Biochemist: A tryptophan on a helix marks this site on a bacterial CRM domain-containing protein, our target. Its sequence is: MLTGKQKRFLRAQANVLRPLMQIGKNELTDNFLKQLLPALEKRELIKISILQNTDLTPKQVAQWLVDQNLDLEVPQTIGHSLLVYRPASKEKYQVISKKVQAI

The starting nanobody is: QVQLVESGGGLVQAGGSLTLSCVASGRTRIIATTGWFRQAPGKEREFVAAITRITNSTNYADSVKGRFTISRDDAKNTVYLQMNSLKPEETAVYYCAATRSLSLSRDPEGYKYWGQGTQVTVSS

Here is the predicted structure of the unmutated complex.
């Protein structure tokens, strides 16, 4: 579970992130997870934008992600975007997560 | 794993009402959508209604709109189907189904978890 200090660190890291993935109508599925998890393994922290073609809010998307029980964290929801964090399992990709653990 | 158990089926007169329940157990937090399907003898399984947990969105087959209501009680991990003004042609086995996808799919193949079914018989 992330502390408030760790969440602030992750939000600061996100200032230079562009959305890597987009969520539109009917896209919260197993297929979305199959795309999301490999991206998180390599990057650990990604920004997702929510397209205008859906009524889903970032909070609703965050709730669905957390409910999947896949060690996903959502340190920020703002506007039509959210940050998603998952520490990498492979040590070679553990960059942001090692900094988070040091806090 | 998720397990689903239906209850509330039985014999009812045409024009009558019946409430079906679907109780989920196991890893229920991953369930995003729960649906009801029915199958009469010699026919394919058909969509009746579905409800999402996070958005509370619903979808109904045209044949049941206005007569059936799907609802949920998260504290009990239970989804209900209130069936009013029942017709003899609605005699079938009713199945509860669930998926982690946040969608209101009418396709049975969109649902991973299934109950054993409960018989509903509507007499003339």
């Amino acid at each position: 579970m992330l502390t408030g200090k760790q969440k602030r660190f992750l939000r600061a890291q996100a200032n230079v992130l562009r959305p890597l993935m987009q969520i539109g109508k009917n896209e919260l599925t197993d297929n979305f997870l199959k795309q999301l998890l490999p991206a998180l393994e390599k990057r650990e922290l990604i920004k997702i934008s929510i397209l205008q073609n859906t009524d889903l809010t970032p909070k609703q998307v965050a709730q669905w992600l957390v409910d999947q029980n896949l060690d996903l964290e959502v340190p920020q929801t703002i506007g039509h975007s959210l940050l998603v964090y998952r520490p990498a399992s492979k040590e070679k990709y553990q960059v942001i997560s090692k900094k988070v653990q040091a806090i | 794993q998720v397990q689903l158990v239906e209850s509330g089926g039985g014999l009812v007169q045409a024009g009558g009402s019946l409430t079906l329940s679907c109780v989920a157990s196991g890893r229920t937090r991953i369930i995003a959508t729960t649906g009801w399907f029915r199958q009469a003898p010699g026919k394919e399984r058909e969509f009746v209604a579905a409800i999402t947990r996070i958005t509370n969105s619903t979808n109904y087959a045209d044949s049941v709109k206005g007569r059936f209501t799907i609802s949920r009680d998260d504290a009990k991990n239970t989804v209900y189907l209130q069936m009013n003004s029942l017709k003899p042609e609605e005699t079938a086995v009713y199945y509860c189904a669930a998926t982690r996808s946040l969608s209101l799919s009418r396709d049975p193949e969109g649902y991973k978890y299934w109950g054993q079914g409960t018989q509903v018989t509507v007499s003339s």

How do they meet?

Structural biologist: All structures and outcomes here are computed rather than measured, so real binding may differ. Numbering is sequential along each chain. In the binder's CDR2, Ile54 rests on target Trp64, Gln60 and Gln63, while Arg53 pairs with target Asp67. CDR1 lies by target Asp67 and Gln68, and CDR3 reaches from that helix to target Leu28, Thr29 and Asp30.

Biochemist: In the first round, how does I30G/S101K alter recognition of the target?

Structural biologist: Predicted recognition worsens greatly. Binder Ile30 originally leans on target Gln68, and binder Ser101 on target Thr29. The variant cannot be placed reliably, and neither substitution can be singled out.

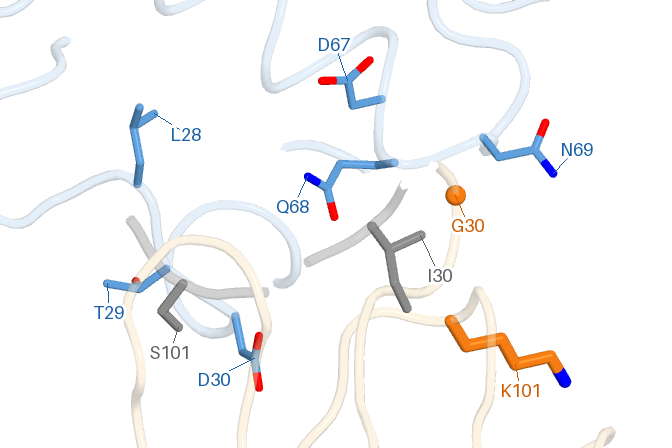
I30G/S101K near target Thr29 and Gln68, with old side chains gray, new ones orange and target residues blue. Dashes in these pictures mark polar contacts in a single prediction; the description keeps to bonds found in a majority of the models.

Biochemist: Suppose R29N were present. Would this be a poorer binder?

Structural biologist: No, it is predicted to be about as good, and the parent sequence stays. Binder Arg29 forms a salt bridge with target Asp67, whereas asparagine hydrogen-bonds to that residue's backbone. This charge pair appears dispensable.

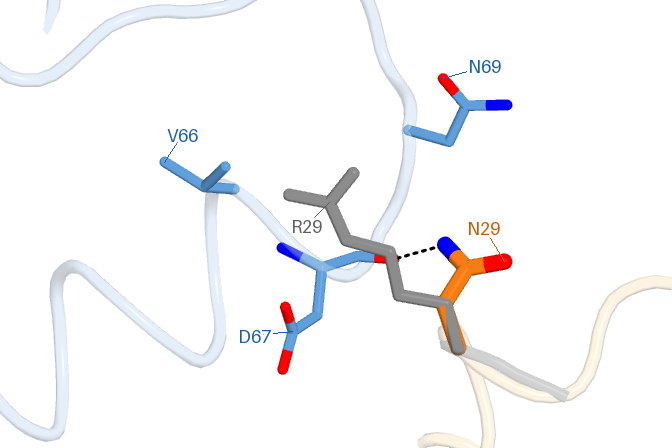
R29N beside target Val66, Asp67 and Asn69.

Biochemist: Tighter or looser binding after T55H?

Structural biologist: Much looser, by prediction. Thr55 in CDR2 only grazes target Leu56 and Gln60, yet histidine leaves no dependable complex. Perhaps there is no room for a ring.

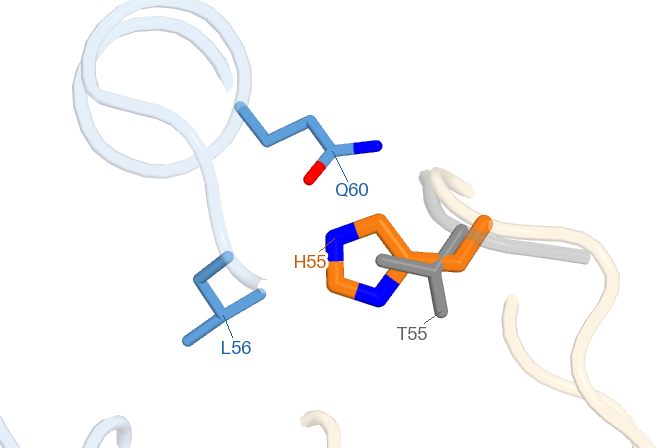
T55H overlaid on the parent pose, by target Leu56 and Gln60.

Biochemist: Is binding worse or better with R29H/I30N?

Structural biologist: Far worse in the model. The parent uses these CDR1 positions against target Asp67 and Gln68, while the variant's placement is uncertain. Since position 29 tolerates asparagine, I suspect the loss of Ile30, though histidine could also be responsible.

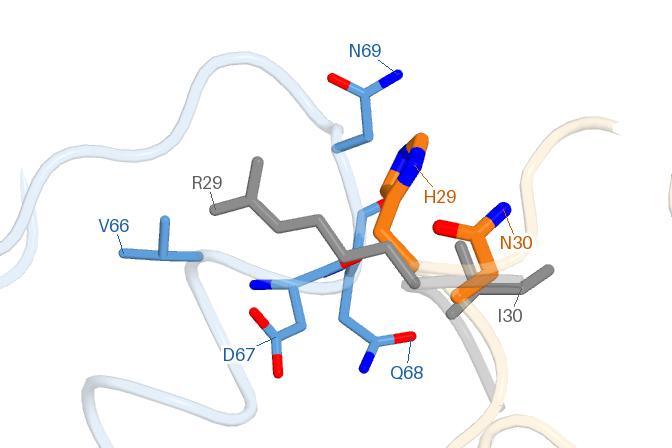
R29H/I30N near target Asp67 and Gln68.

Biochemist: Briefly, what is the expected effect of R27V/R29K/S105D?

Structural biologist: It is expected to diminish binding sharply. In the parent, Arg27 brushes target Asn69, Arg29 pairs with target Asp67, and Ser105 in CDR3 makes no lasting contact. With no trustworthy arrangement for the variant, the cause remains open.

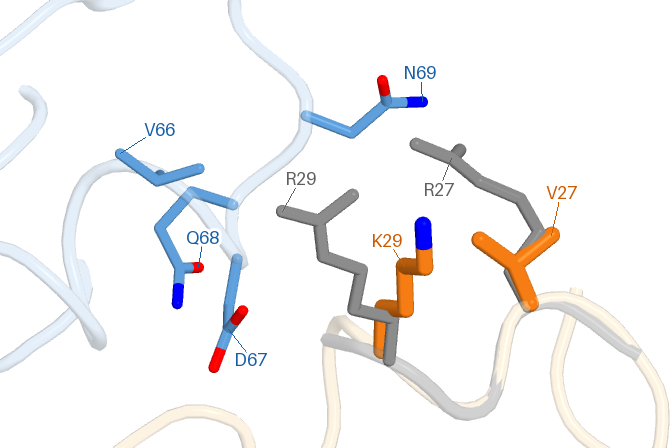
R27V/R29K overlaid on the parent pose, near target Asp67 and Asn69.

Biochemist: Would swapping the parent sequence for R27L/R29K improve our hit?

Structural biologist: Yes, a predicted improvement, and it becomes the parent sequence. Binder Leu27 brushes target Asn69 just as arginine does, while binder Lys29 trades the salt bridge to target Asp67 for a glancing contact. These contacts don't explain the gain.

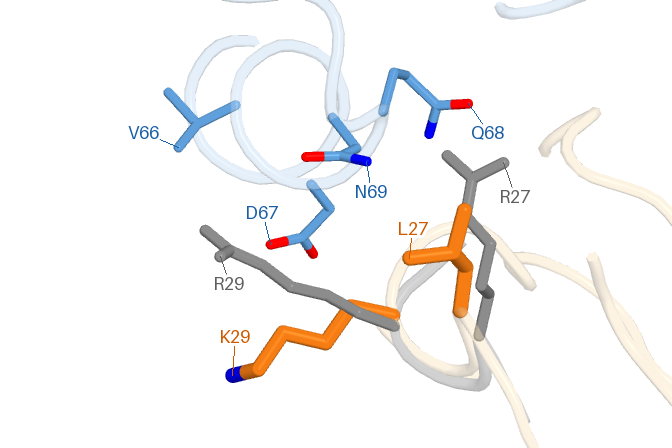
R27L/R29K beside target Asp67 and Asn69.

Biochemist: How does T55I alter recognition?

Structural biologist: Modelled recognition worsens greatly. Threonine's light contact with target Leu56 and Gln60 gives way to an unresolved complex. Isoleucine and histidine differ chemically, but both are larger and lack the hydroxyl, so either feature may matter.

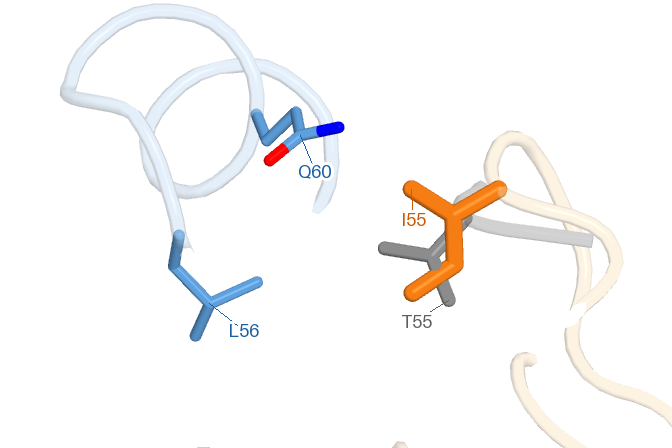
T55I overlaid on the parent pose, by target Leu56 and Gln60.

Biochemist: Suppose K29R/R100P/L102Y were present. Would the binder be poorer?

Structural biologist: Yes, predicted to be much poorer, with no reliable placement. Binder Lys29 only skims target Asp67, but the CDR3 residues do more. Arg100 forms a salt bridge with target Asp30 and hydrogen-bonds through its backbone to target Trp64. Leu102 lies against target Leu28, their backbones hydrogen-bonded. Proline could distort this loop, or tyrosine crowd it.

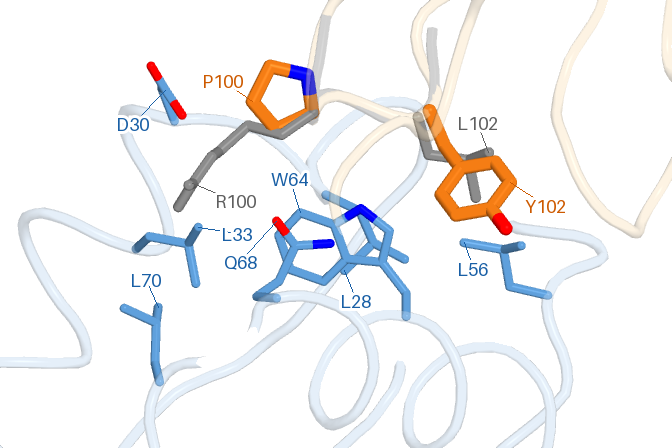
R100P/L102Y overlaid on the parent pose, near target Leu28, Asp30 and Trp64.

Biochemist: Tighter or looser after I54Y?

Structural biologist: Tighter, the model predicts, and Tyr54 joins the parent sequence. It keeps isoleucine's packing against target Gln63 and Trp64, hydrogen-bonds to target Asp67, and bonds through its backbone to target Gln60. A ring tipped with a hydroxyl plausibly suits this partly aromatic, partly polar surface. Binder Arg100 also gains a hydrogen bond to the backbone of target Gln68.

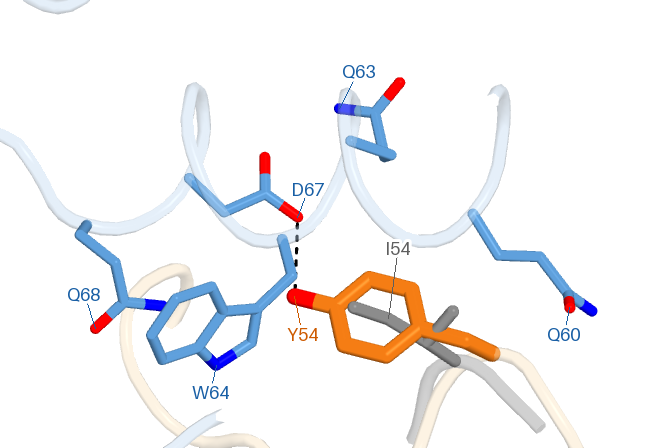
I54Y beside target Gln60, Gln63, Trp64 and Asp67.

Biochemist: Is binding worse or better with L27G/I30S/T55A?

Structural biologist: Predicted binding is far worse. Gly27 loses leucine's packing on target Asn69, Ser30 exchanges packing on target Gln68 for a hydrogen bond from its own backbone, and Ala55 remains peripheral. Binder Tyr54 gains packing on target Gln60, but binder Arg100 loses its new bond. Shrinking these side chains may remove too much nonpolar surface.

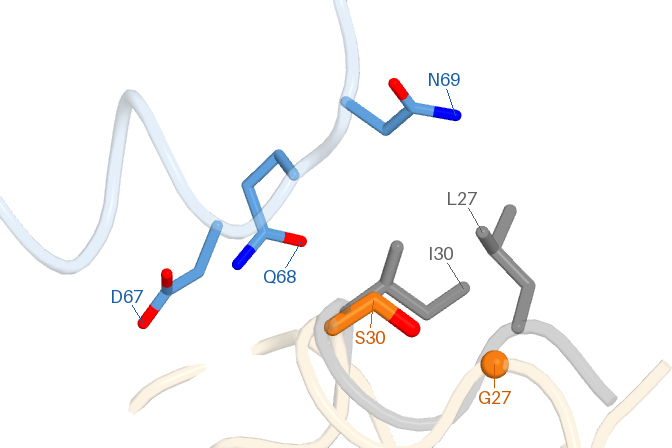
L27G/I30S near target Gln68 and Asn69.

Biochemist: In short, what should L27Y/K29Y do to binding?

Structural biologist: It is expected to diminish it greatly. Binder Tyr27 still meets target Asn69 and adds a hydrogen bond to the backbone of target Asp67. Binder Tyr29 keeps lysine's contact with Asp67 but drops the one it now makes with Asn69, and binder Arg100 loses its bond to the target Gln68 backbone. Two rings may shift CDR1 unfavorably.

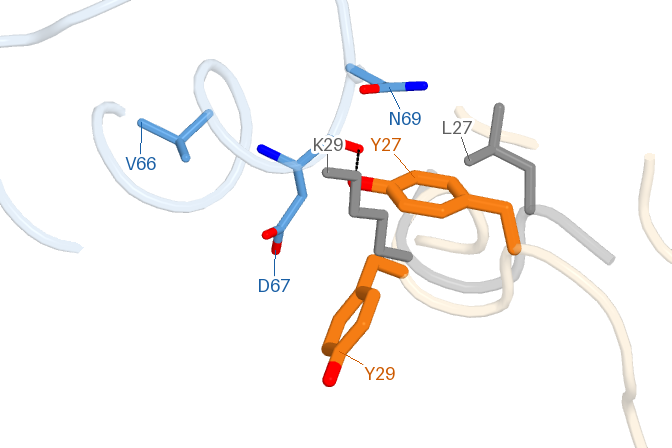
L27Y/K29Y beside target Asp67 and Asn69.

Biochemist: Would swapping to S103R improve our hit?

Structural biologist: No, it is a lateral change in the predictions, so the parent sequence stays. Ser103 in CDR3 has no consistent partner, and arginine merely grazes target Asn26 and Thr29, probably too lightly to matter.

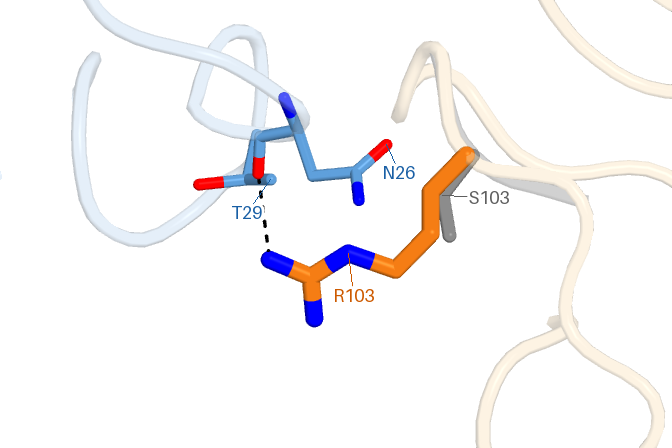
S103R near target Asn26 and Thr29.

Biochemist: How does I30V/R100L alter recognition?

Structural biologist: Computed recognition worsens greatly. Binder Val30 still rests on target Gln68. Binder Leu100 retains contact with target Asp30 and Trp64, but loses arginine's packing on target Leu33 and its hydrogen bonds to Gln68. That points tentatively to position 100.

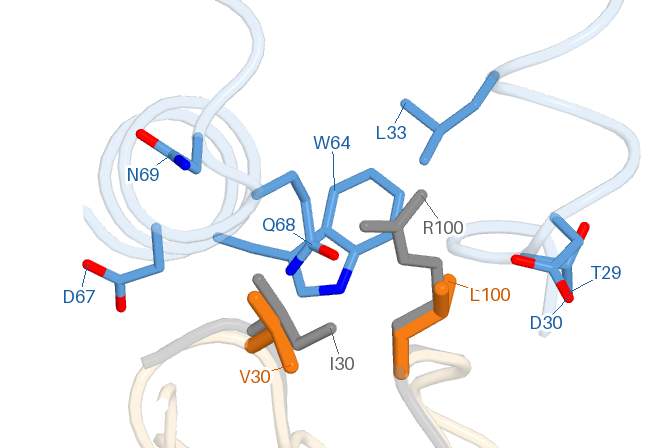
I30V/R100L near target Asp30, Leu33, Trp64 and Gln68.

Biochemist: Suppose only R100L were present. A poorer binder?

Structural biologist: Yes, a much poorer one by prediction. The same contacts with target Leu33 and Gln68 disappear, so this substitution suffices for a large loss. The position seems to need arginine's reach and charged, hydrogen-bonding tip, which neither leucine nor proline offers.

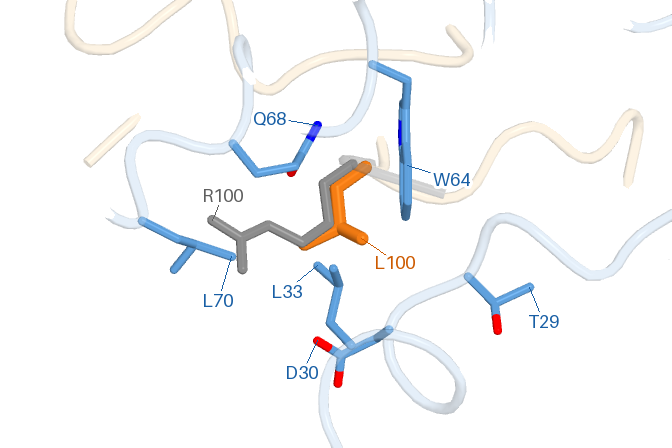
R100L among target Asp30, Leu33, Trp64 and Gln68.

Biochemist: Tighter or looser after S101A/S103R/S105D?

Structural biologist: Predicted to be tighter, and all three enter the parent sequence. Ala101 stays against target Thr29 but loses serine's hydrogen bond to the target Asp30 backbone. Arg103 now settles on target Asn26, while Asp105, like serine, has no regular partner. Binder Arg100 trades its bond to the target Gln68 backbone for packing on that residue. Since S103R alone changes little, the gain presumably needs at least one of its companions.

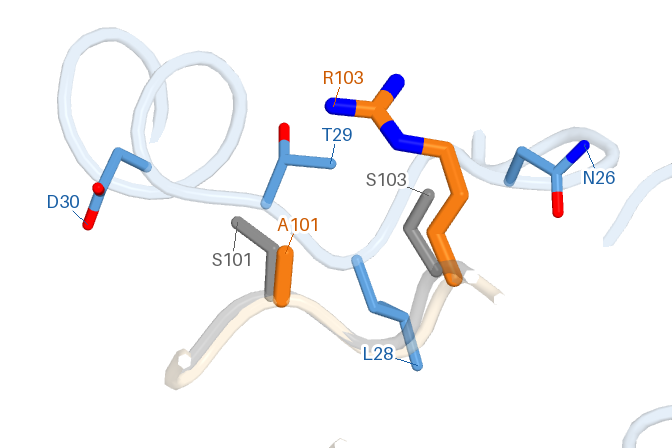
S101A/S103R beside target Asn26, Thr29 and Asp30.

Biochemist: In this round, is binding worse or better with I30E/L102W/R103P?

Structural biologist: Far worse in the model, with no credible complex. In the parent, Ile30 meets target Gln68, Leu102 nestles against target Leu28 and Leu56, and Arg103 meets target Asn26. Glutamate near target Asp67, a bulky tryptophan or a constraining proline could each interfere.

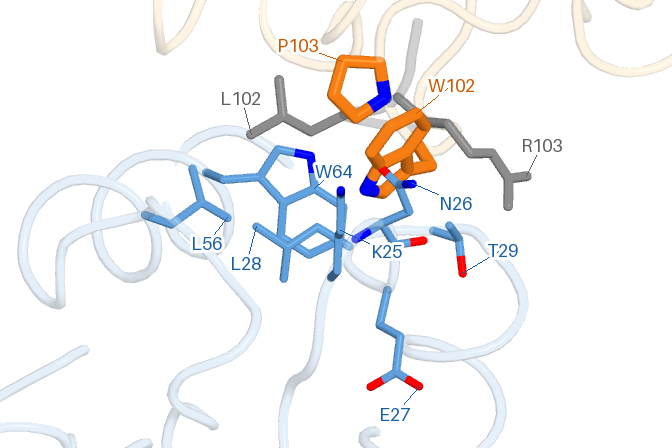
L102W/R103P overlaid on the parent pose, near target Asn26, Leu28 and Leu56.

Biochemist: Which design comes out best?

Structural biologist: The one carrying R27L/R29K/I54Y/S101A/S103R/S105D, predicted to bind far better than the start, with a confidently modelled interface: QVQLVESGGGLVQAGGSLTLSCVASGLTKIIATTGWFRQAPGKEREFVAAITRYTNSTNYADSVKGRFTISRDDAKNTVYLQMNSLKPEETAVYYCAATRALRLDRDPEGYKYWGQGTQVTVSS

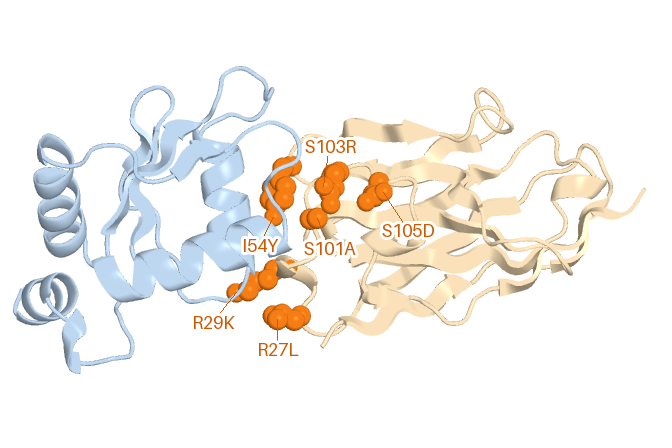
The whole final complex, with the target pale blue, the binder pale orange and side chains differing from the start as orange spheres.

Biochemist: So what does this target want from a binder?

Structural biologist: The predictions favor side chains that combine packing with hydrogen bonding around target Trp64. The clearest cases, each isolated by a single substitution, are binder Tyr54, reaching target Asp67, and binder Arg100, spanning target Asp30 and Gln68.

Less directly, they favor aliphatic binder residues: Leu27 against target Asn69, Ile30 against target Gln68, and Leu102 against target Leu28. Binder Lys29, Ala101, Arg103 and Asp105 appear in improvements only as parts of combinations, and the salt bridge from binder Arg53 is untested.

They also favor keeping binder Thr55, avoiding larger residues there despite its faint contact. Proline in CDR3, bulky rings at binder position 102, paired tyrosines in CDR1 and replacements for Ile30 all look risky, although each is seen only alongside other substitutions or as a pair.